A lone phenylalanine stands out on this target, 50S ribosomal protein L29 from Planctomycetaceae: it is the only aromatic residue in the chain shown, and it lies within the patch where the nanobody docks.

Target, 50S ribosomal protein L29: MVAETMSETVTVGLTTDQRKLLLSGLRFLRSSISMELIEPSEDSKVARDARMQQVRELEAQLGNSE

Starting nanobody: QVQLVESGGGSVQAGGSLRLSCAASGKNISILLAGWFRQAPGKEREGVAALIAANGATYYADSVKGRFTVSLDNAKNTVYLQMNSLKPEDTALYYCAADIVDLDDEDYLDQDLYWGQGTQVTVSA

Computed backbone of the complex, before any changes:
């Protein structure tokens, strides 16, 4: 048994329809983050931008498979 | 083709009320999320109120809780902001924003939020 000491990853197989569903969900999440009612501050803007970037990166990864 | 048009802004004295409207122009559309933001001169844009269409949940900035009410009329594709007990600090340009799905557009997954042009609210002491 080999112990993993690196970052965790999960591998799943998706049908084309499942990928579309996930992309639809990520689109909704992107909109939700944009609409969040947080008090304006530099820290909150940076945190929101980082989460937005993560969503955009996932959208790109899922959208590259077709 | 989808546009958001705000109306209902104006000037009122402190303690007064205004009702903002934000109509989505388009056929065969569905509003998923809607909200109101505001920006006062020299300040960052801030969220005021938001609504999730699927379950009717509403959220408010602490500064407006109990005074402002956001609502959605699905039949008219119109989002409202009822503003009561207005204060001079509420003076700002108010924008509506919405996540709208155009059911006739095959590329709706690439769409970003729609934003209105803004409507001015001025509250005098």
């Amino acid at each position: 048994m080999v112990a993993e000491t690196m970052s965790e990853t999960v591998t799943v197989g998706l049908t084309t329809d499942q990928r579309k569903l996930l992309l639809s969900g990520l689109r909704f999440l992107r909109s939700s983050i944009s609409m969040e009612l947080i008090e304006p501050s530099e820290d909150s803007k940076v945190a929101r931008d980082a989460r937005m970037q993560q969503v955009r990166e996932l959208e790109a990864q899922l959208g590259n498979s077709e | 083709q989808v546009q958001l048009v705000e109306s209902g802004g104006g000037s009122v004295q402190a303690g007064g009320s205004l009702r903002l409207s934000c109509a989505a122009s388009g056929k065969n559309i569905s509003i998923l999320l809607a909200g109101w933001f505001r920006q006062a001169p020299g300040k960052e844009r801030e969220g005021v109120a938001a609504l999730i269409a699927a379950n009717g949940a509403t959220y408010y900035a602490d500064s407006v809780k109990g005074r402002f009410t956001v609502s959605l009329d699905n039949a008219k594709n119109t989002v409202y902001l009822q503003m009561n007990s207005l204060k001079p600090e509420d003076t700002a340009l108010y924008y509506c924003a919405a996540d709208i799905v155009d059911l006739d557009d095959e590329d709706y997954l690439d769409q970003d939020l729609y934003w209105g042009q803004g409507t001015q609210v001025t509250v005098s002491a």

That residue is Phe28. Around it on the target lie Arg27, the small polar residues Ser24, Ser31 and Ser34, and the flexible, greasy Met35. In the starting model, the binder's CDR1 residue Leu33 packs against Phe28, Ser31 and Met35. Its CDR3 does most of the remaining work: Asp99 forms a salt bridge with Arg27, Leu109 rests against Leu23 and Ser24, and Leu113 covers Ser31, Ser34 and Met35. Everything said here about structure or binding comes from computation; none of it has been measured.

Each candidate below is compared with the template, meaning the best design so far.

## Candidate 1: G35A

Q: Gly35 sits in the binder's CDR1. In terms of predicted binding, is the G35A variant an improvement or a regression over the template?

A: A regression, by prediction, so the template keeps Gly35. In the template this glycine only just reaches the target's Met35. The model gives no dependable placement for the variant, so its new contacts cannot be read. One inference is that even a methyl group is too much bulk here.

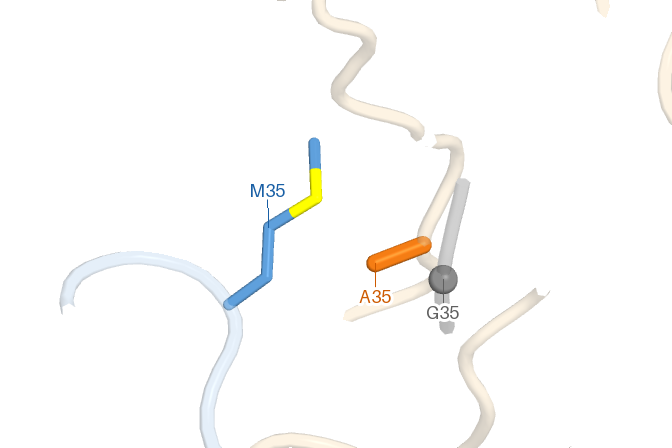
Close-up of G35A, with the old side chain in gray, the new one in orange and the target's Met35 in blue. Here and below, any dashes link polar atoms that lie close in one sampled model; some don't hold up in repeat predictions, and the text doesn't count them.

## Candidate 2: D99K and Q111H

Q: Both mutations fall in CDR3. Is it true, as my colleague thinks, that the D99K, Q111H variant is predicted to bind the target more poorly than the template? I would value your opinion.

A: Yes, your colleague is right about the prediction, and both mutations are dropped. Asp99 had paired with the target's Arg27 and hydrogen-bonded to Ser31, while the backbone of Gln111 had bonded to Arg30. The variant's pose is too uncertain to show what replaces them. Lysine would bring a positive charge towards positive Arg27, a likely handicap, but the pairing leaves neither mutation solely to blame.

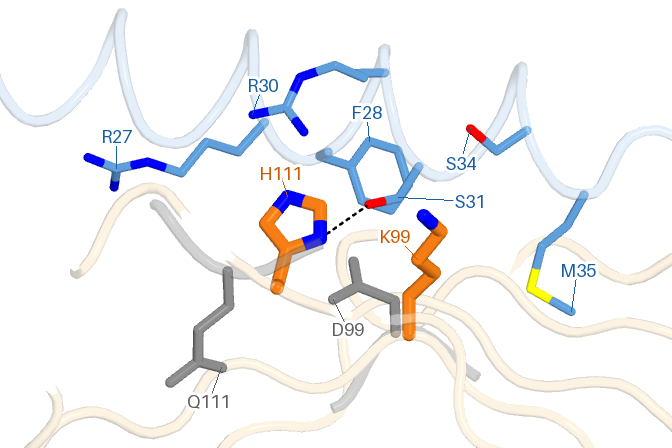
Close-up of D99K and Q111H, with the target's Arg27, Phe28, Arg30, Ser31, Ser34 and Met35.

## Candidate 3: Y59R and Q111H

Q: Here Q111H returns, now beside a CDR2 mutation. Is the Y59R, Q111H variant a weaker or stronger partner for the target?

A: Stronger, the prediction says, and both mutations enter the template. Residue 59 has only a glancing contact with the target's Leu37 before and after. His111 changes more: its side chain hydrogen-bonds to Ser24, its backbone bonds to Arg27, and it packs against Ser24, Arg27 and Phe28. Asp99 loses its salt bridge with Arg27 along the way. Histidine can both hydrogen-bond and stack, which may suit this mixed surface, though Y59R may share the credit.

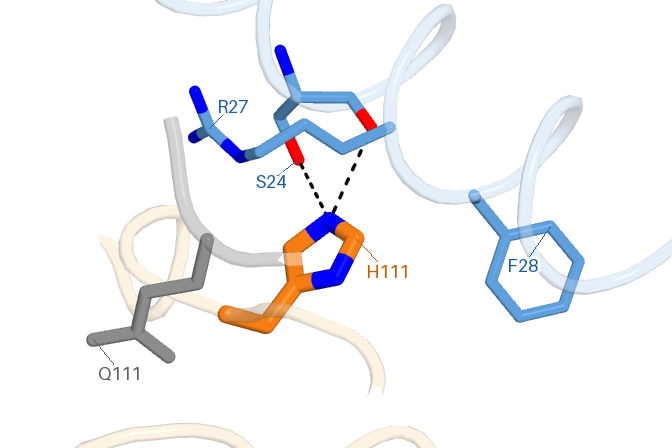
Close-up of Q111H, the old binder laid onto the new pose, with the target's Ser24, Arg27 and Phe28.

## Candidate 4: L33Y, A34S and L113T

Q: Two mutations are in CDR1 and one is in CDR3. In terms of predicted binding, is the L33Y, A34S, L113T variant an improvement or a regression over the template?

A: A large regression, as modelled; none of the three is kept. Leu33 had packed on the target's Phe28, Ser31 and Met35, Ala34 had lightly met Met35, and Leu113 had covered Ser31. No trustworthy pose shows the new contacts. All three changes add polarity to a largely greasy contact area, which may contribute, but the trio cannot be separated.

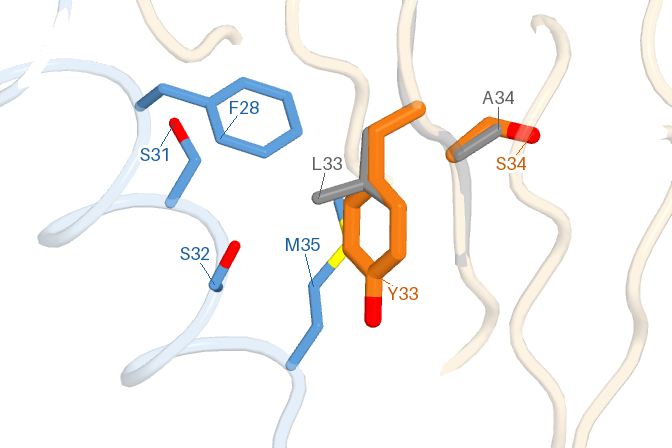
Close-up of L33Y and A34S, the variant laid onto the earlier design's pose, with the target's Phe28, Ser31, Ser32 and Met35.

## Candidate 5: R59G, D99S and L109I

Q: One mutation is in CDR2 and two are in CDR3. Is it true, as my colleague thinks, that the R59G, D99S, L109I variant is predicted to bind more poorly than the template? What is your view?

A: Yes, and by a wide margin in the prediction, so the template stands. Before the change, Arg59 grazed the target's Leu37, Asp99 held Ser31, and Leu109 packed on Lys20, Leu21 and Ser24 while its backbone bonded to Ser24 and Arg27. The variant's interface is not reliably modelled. Leu109 had the most contacts to lose, but that does not prove L109I is the culprit.

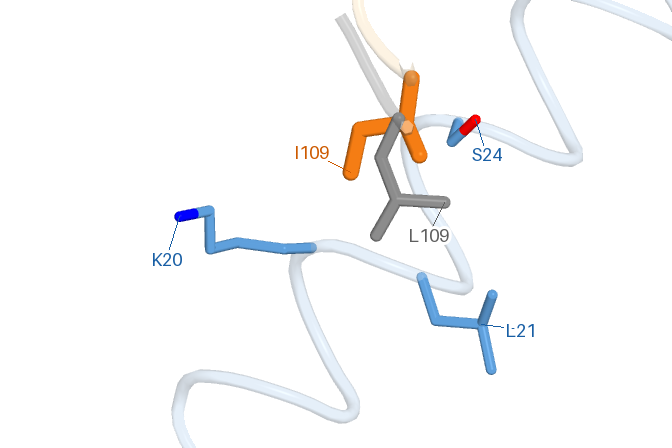
Close-up of L109I, with the target's Lys20, Leu21 and Ser24.

## Candidate 6: A34F

Q: Ala34 is in CDR1, next to Gly35. Is the A34F variant predicted to be a weaker or stronger partner for the target?

A: Weaker, it appears from the prediction, and Ala34 remains. The alanine made only slight contact with the target's Met35. Where the phenylalanine would settle is unclear from the model. A plausible inference is that so large a side chain does not fit a place that alanine fills.

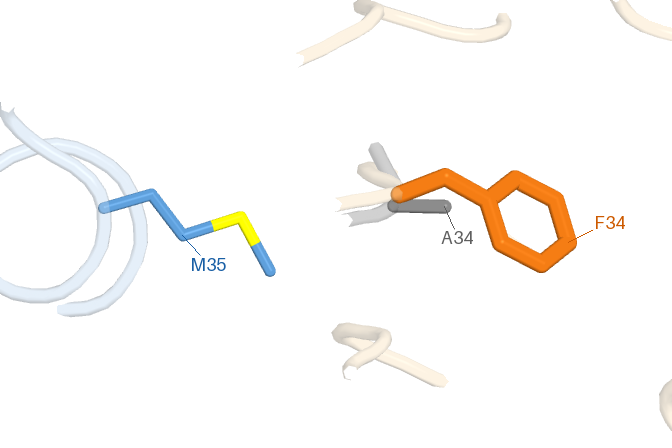
Close-up of A34F, with the target's Met35.

## Candidate 7: D99I

Q: In terms of predicted binding, is the D99I variant, changed in CDR3, an improvement or a regression over the template?

A: An improvement, by prediction, and Ile99 joins the template. Asp99 had hydrogen-bonded to the target's Ser31 and packed there. Ile99 instead packs on Phe28, Ser31 and Met35, and the binder's Leu113 regains Met35. Leu33 gives up Phe28 and Ser31 in exchange. With this mutation tested alone, the likely reason is that a greasy side chain suits Phe28 and Met35 better than a charged one.

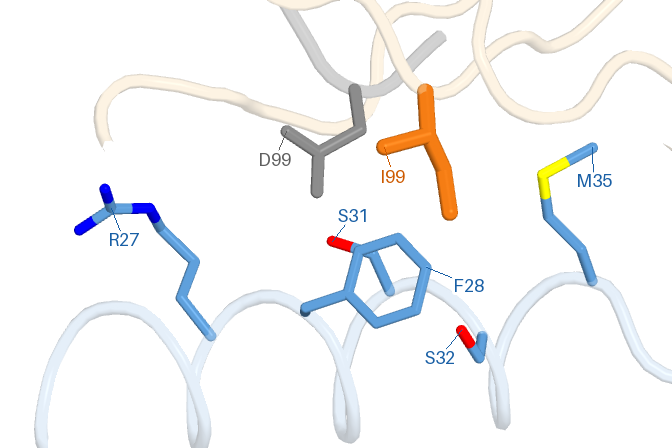
Close-up of D99I, with the target's Arg27, Phe28, Ser31, Ser32 and Met35.

## Candidate 8: L33M, V101E and Y108P

Q: One mutation is in CDR1 and two are in CDR3. Is it true, as my colleague thinks, that the L33M, V101E, Y108P variant is predicted to bind more poorly than the template? I would welcome your opinion.

A: No, it is predicted to bind more strongly, and all three mutations are carried forward. Residue 33 packs on the target's Met35 either way, and residue 101 has no lasting contact either way. Tyr108 had none, whereas Pro108 packs on Lys20 and its backbone bonds to Ser24. Neighboring Leu109 gains Leu23 and Arg27 but loses Leu21 and its backbone bonds. The contacts point towards Y108P, without isolating it.

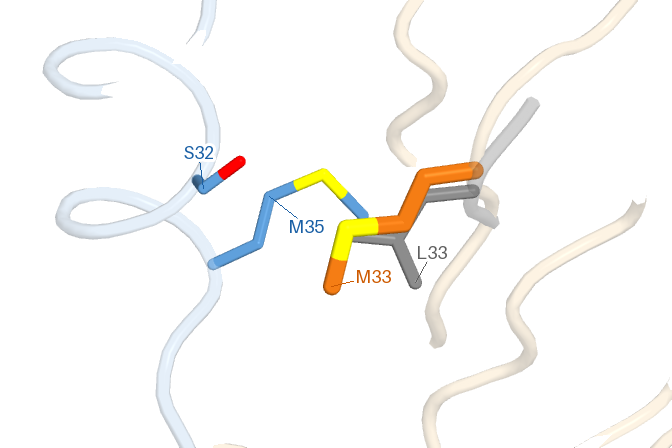
Close-up of L33M, with the target's Ser32 and Met35.

## Candidate 9: H111F

Q: Is the H111F variant, changed in CDR3, predicted to be a weaker or stronger partner for the target?

A: Much weaker, according to the prediction; His111 stays. Its side chain had hydrogen-bonded to the target's Ser24, and it had packed on Arg27 and Phe28. The variant's pose is unreliable, but phenylalanine's side chain cannot form such hydrogen bonds, a probable reason that keeping an aromatic ring is not enough.

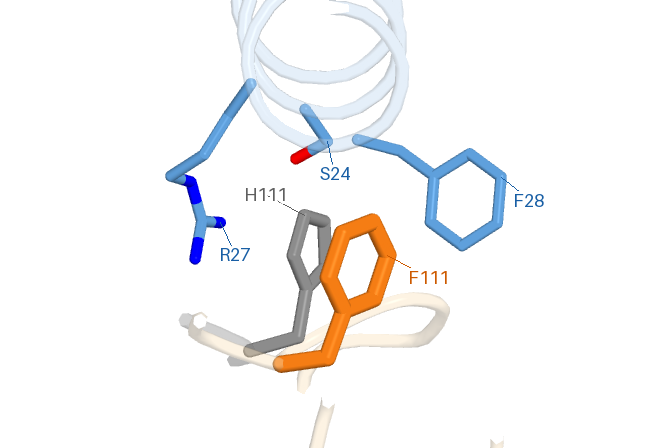
Close-up of H111F, with the target's Ser24, Arg27 and Phe28.

## Candidate 10: P108Y

Q: This mutation restores the tyrosine in CDR3 and leaves the rest of the template alone. In terms of predicted binding, is the P108Y variant an improvement or a regression?

A: A large regression, by prediction, so Pro108 is retained. Tyr108 loses both the packing on the target's Lys20 and the backbone bond to Ser24. Leu109 also lets go of Leu23, Ser24 and Arg27, while His111 gains only a backbone bond to Ser31. This single change shows that proline matters here; its rigidity may help hold the loop in place.

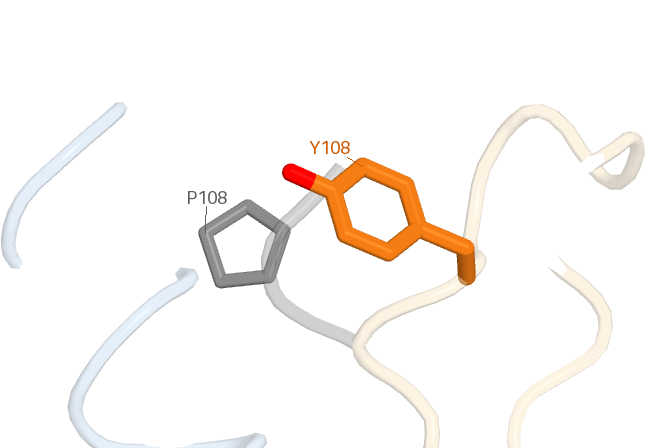
Close-up of P108Y, the old binder laid onto the new pose, with no target residue near enough to be drawn.

## Candidate 11: A34S and G35D

Q: Both mutations are in CDR1. Is it true, as my colleague thinks, that the A34S, G35D variant is predicted to bind more poorly than the template? I would like your judgment.

A: Yes, the prediction agrees with your colleague, and neither mutation is adopted. Ser34 still just touches the target's Met35, Asp35 packs on it more fully than glycine did, and the binder's Ala97 joins in. More contact but a poorer outcome: the contacts do not explain this one.

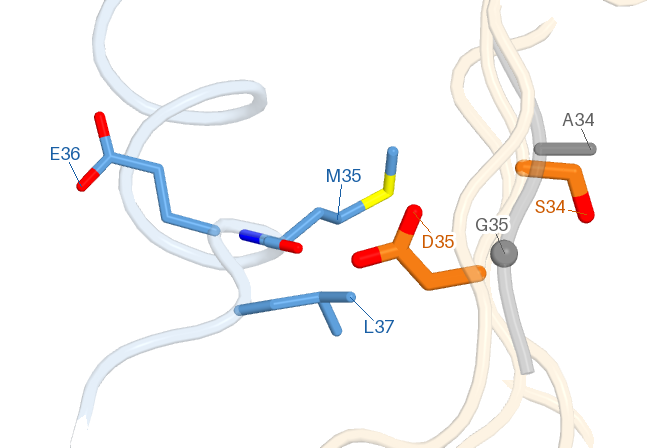
Close-up of G35D and A34S, with the target's Met35, Glu36 and Leu37.

## Candidate 12: G35L

Q: Is the G35L variant, changed in CDR1, predicted to be a weaker or stronger partner for the target?

A: Far weaker, the prediction suggests, and the template still has Gly35. That glycine lies lightly against the target's Met35. Leucine is greasy enough for such a neighbor, yet the model cannot place the variant securely. Size is the likelier obstacle, as it may be for alanine here.

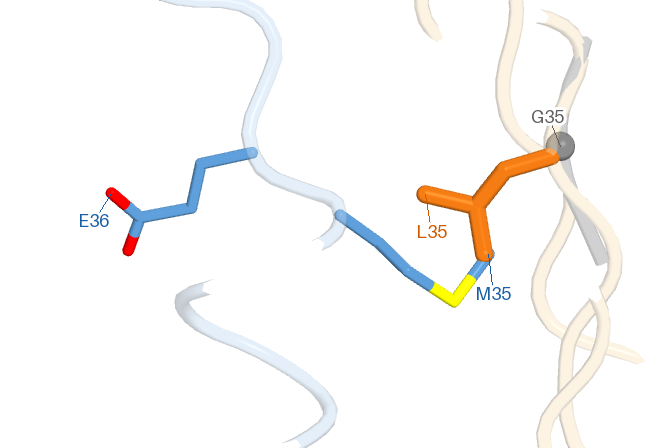
Close-up of G35L, the variant laid onto the earlier design's pose, with the target's Met35 and Glu36.

## Candidate 13: H111N

Q: In terms of predicted binding, is the H111N variant, changed in CDR3, an improvement or a regression over the template?

A: A regression, by prediction, so His111 is kept. Asn111 preserves the side-chain hydrogen bonds to the target's Ser24, the backbone bond to Arg27 and the packing on Phe28. What disappears is packing on Arg27, both from residue 111 and from Leu109. Asparagine is smaller and has no ring, which may be why hydrogen bonding alone falls short.

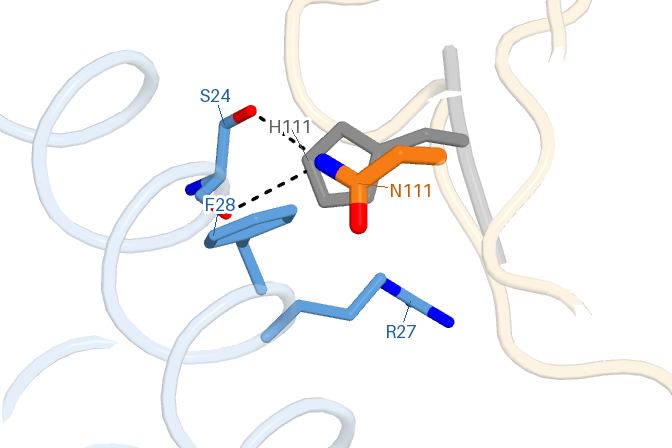
Close-up of H111N, with the target's Ser24, Arg27 and Phe28.

## Candidate 14: A97F and H111Y

Q: Both mutations are in CDR3. Is it true, as my colleague thinks, that the A97F, H111Y variant is predicted to bind more poorly than the template? Do you agree?

A: Yes, much more poorly in the prediction, and both are set aside. Ala97 had brushed the target's Met35, and His111 had bonded to Ser24 and Arg27 while packing on Arg27 and Phe28. The new arrangement cannot be read with confidence. Both new side chains are larger, so crowding is possible, but the two effects are not separable.

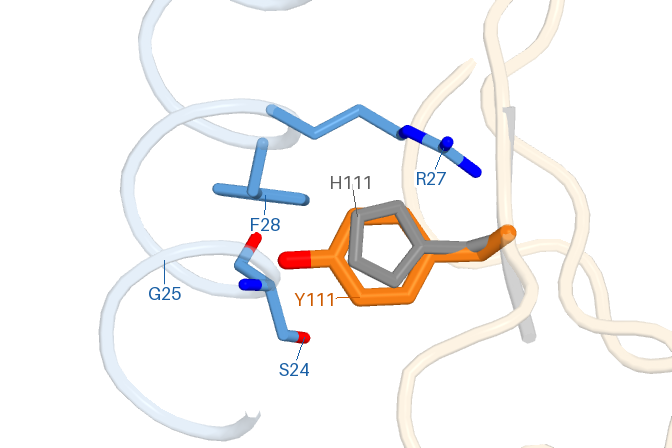
Close-up of H111Y, the variant laid onto the earlier design's pose, with the target's Ser24, Gly25, Arg27 and Phe28.

## Candidate 15: I99L

Q: Is the I99L variant, changed in CDR3, predicted to be a weaker or stronger partner for the target?

A: Much weaker, it appears from the prediction; Ile99 remains. Leu99 still packs on the target's Phe28 and Ser31 but loses Met35. Leu113 also loses Met35, and His111 loses Phe28. Met33 picks up Phe28, Ser31 and Ser32, without rescuing the prediction. Leucine and isoleucine are equally greasy and equal in size, so the difference probably lies in shape.

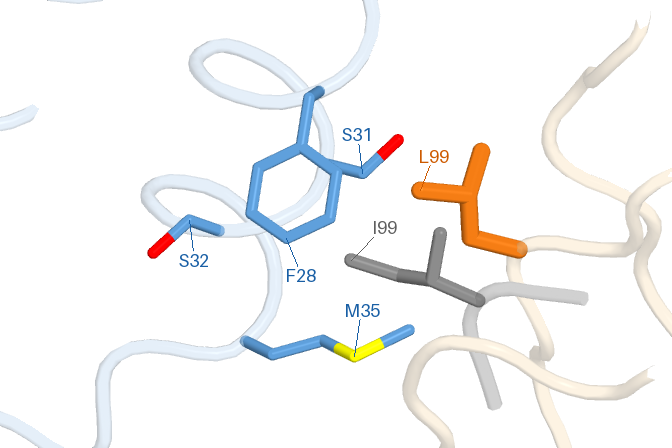
Close-up of I99L, with the target's Phe28, Ser31, Ser32 and Met35.

## Candidate 16: D107L, P108I and D112H

Q: All three mutations are in CDR3. In terms of predicted binding, is the D107L, P108I, D112H variant an improvement or a regression over the template?

A: A large regression, as computed, and the template is unchanged. Asp107 had formed a salt bridge with the target's Lys20, Pro108 had packed on Lys20 and bonded to Ser24 through its backbone, and Asp112 had lightly touched Arg27 and Ser31. The variant has no well-defined pose. Leucine cannot replace the charge that met Lys20, a likely cost, though the other two mutations may also contribute.

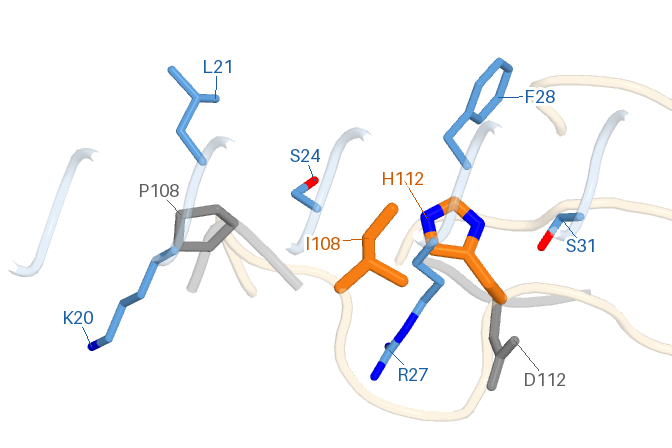
Close-up of P108I and D112H, the variant laid onto the earlier design's pose, with the target's Lys20, Leu21, Ser24, Arg27, Phe28 and Ser31.

## Candidate 17: M33Y and H111G

Q: One mutation is in CDR1, the other in CDR3. Is it true, as my colleague thinks, that the M33Y, H111G variant is predicted to bind more poorly than the template? I would appreciate your view.

A: Yes, far more poorly by prediction, and neither is kept. Met33 had packed on the target's Met35, and His111 had linked Ser24, Arg27 and Phe28. The model leaves the new contacts unresolved. Glycine has no side chain with which to replace histidine's bonds and packing, a probable loss, but M33Y may also do harm.

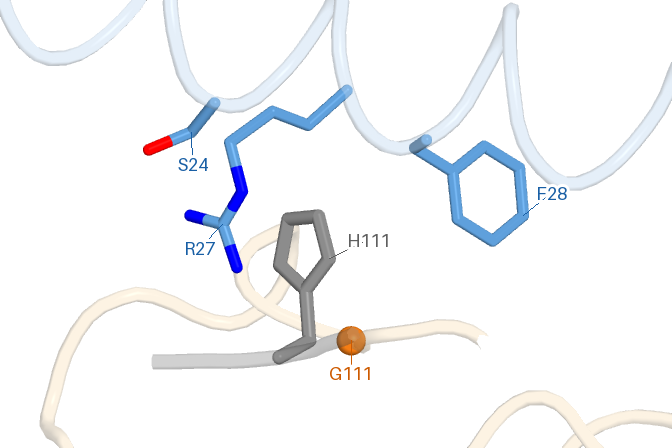
Close-up of H111G, with the target's Ser24, Arg27 and Phe28.

## Candidate 18: D110N

Q: Is the D110N variant, changed in CDR3, predicted to be a weaker or stronger partner for the target?

A: Stronger, the prediction indicates, and Asn110 enters the template. Neither Asp110 nor Asn110 has a lasting contact with the target. The one listed change is next door, where the backbone of Leu109 gains a bond to the target's Arg27. The mutation removes a negative charge, but the contacts do not show why that should help.

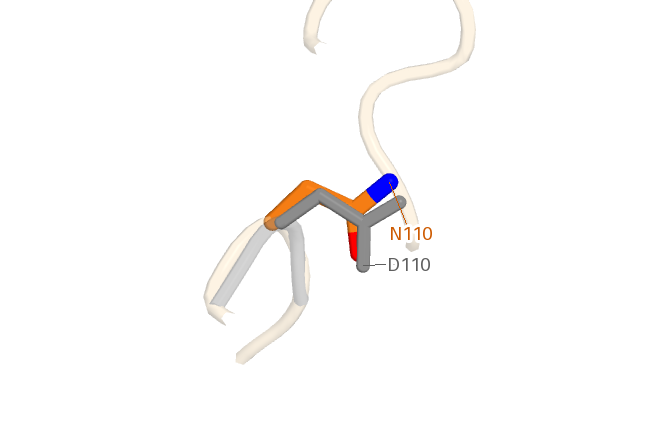
Close-up of D110N, with no target residue near enough to be drawn.

## Candidate 19: I99V, H111S and D112Q

Q: These three mutations are all in CDR3. In terms of predicted binding, is the I99V, H111S, D112Q variant an improvement or a regression over the template?

A: A large regression, by prediction, so all three are rejected. Val99 keeps the target's Phe28 but loses Ser31 and Met35. Ser111 retains only the backbone bond to Arg27, and Gln112 has no lasting contact. Pro108 leaves Lys20, and Leu109 leaves Leu23 and Arg27. Valine and serine are smaller than the residues they replace, which may explain part of the loss, but the shares are unknown.

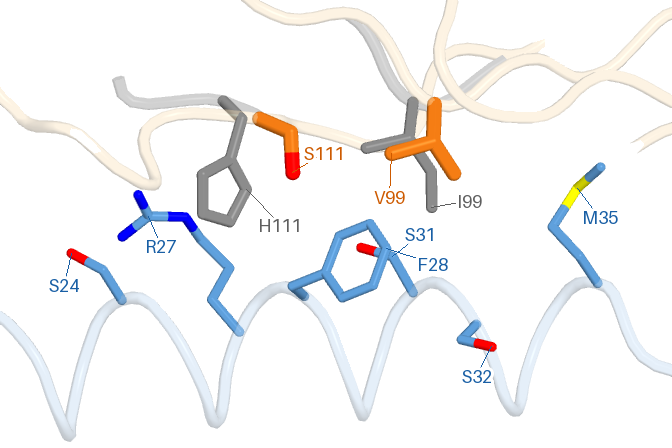
Close-up of I99V and H111S, with the target's Ser24, Arg27, Phe28, Ser31, Ser32 and Met35.

## The best design

The template after D110N is the best design overall, and it is predicted to bind far better than the start. It carries Y59R, Q111H, D99I, L33M, V101E, Y108P and D110N. Its modelled interface deserves moderate confidence.

Best design: QVQLVESGGGSVQAGGSLRLSCAASGKNISILMAGWFRQAPGKEREGVAALIAANGATRYADSVKGRFTVSLDNAKNTVYLQMNSLKPEDTALYYCAAIIEDLDDEDPLNHDLYWGQGTQVTVSA

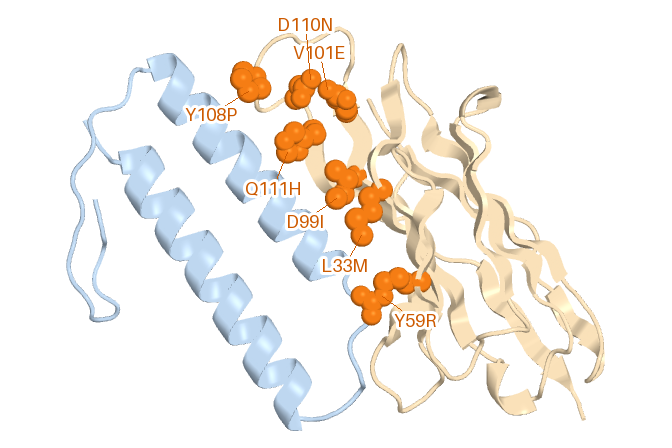
The whole final complex, with the target in pale blue, the binder in pale orange and the side chains that differ from the start as orange spheres.

## What this target wants from a binder

The predictions favor a CDR3 that combines greasy packing with a few well-placed polar contacts. At binder position 99, they favor isoleucine against the target's Phe28, Ser31 and Met35. Aspartate and leucine do worse in single changes, while lysine, serine and valine fail only in combinations.

Position 111 favors histidine, which bonds to Ser24 and packs on Arg27 and Phe28. Phenylalanine and asparagine each fall short alone; tyrosine, glycine and serine do so alongside other mutations. Position 108 favors proline over tyrosine, and isoleucine appears only in a failed combination. An acidic residue at 107 makes sense opposite Lys20, though its removal is never tested alone.

In CDR1, the predictions favor keeping position 35 as glycine and avoiding a bulky phenylalanine at 34. A greasy leucine or methionine at 33 suits Met35; tyrosine there fails twice, always in company. Leucines at 109 and 113 supply further packing, but their replacements are also tested only in groups.

Asparagine at 110 is favored over aspartate for reasons the contacts leave open. The separate value of arginine at 59 and glutamate at 101 remains unknown.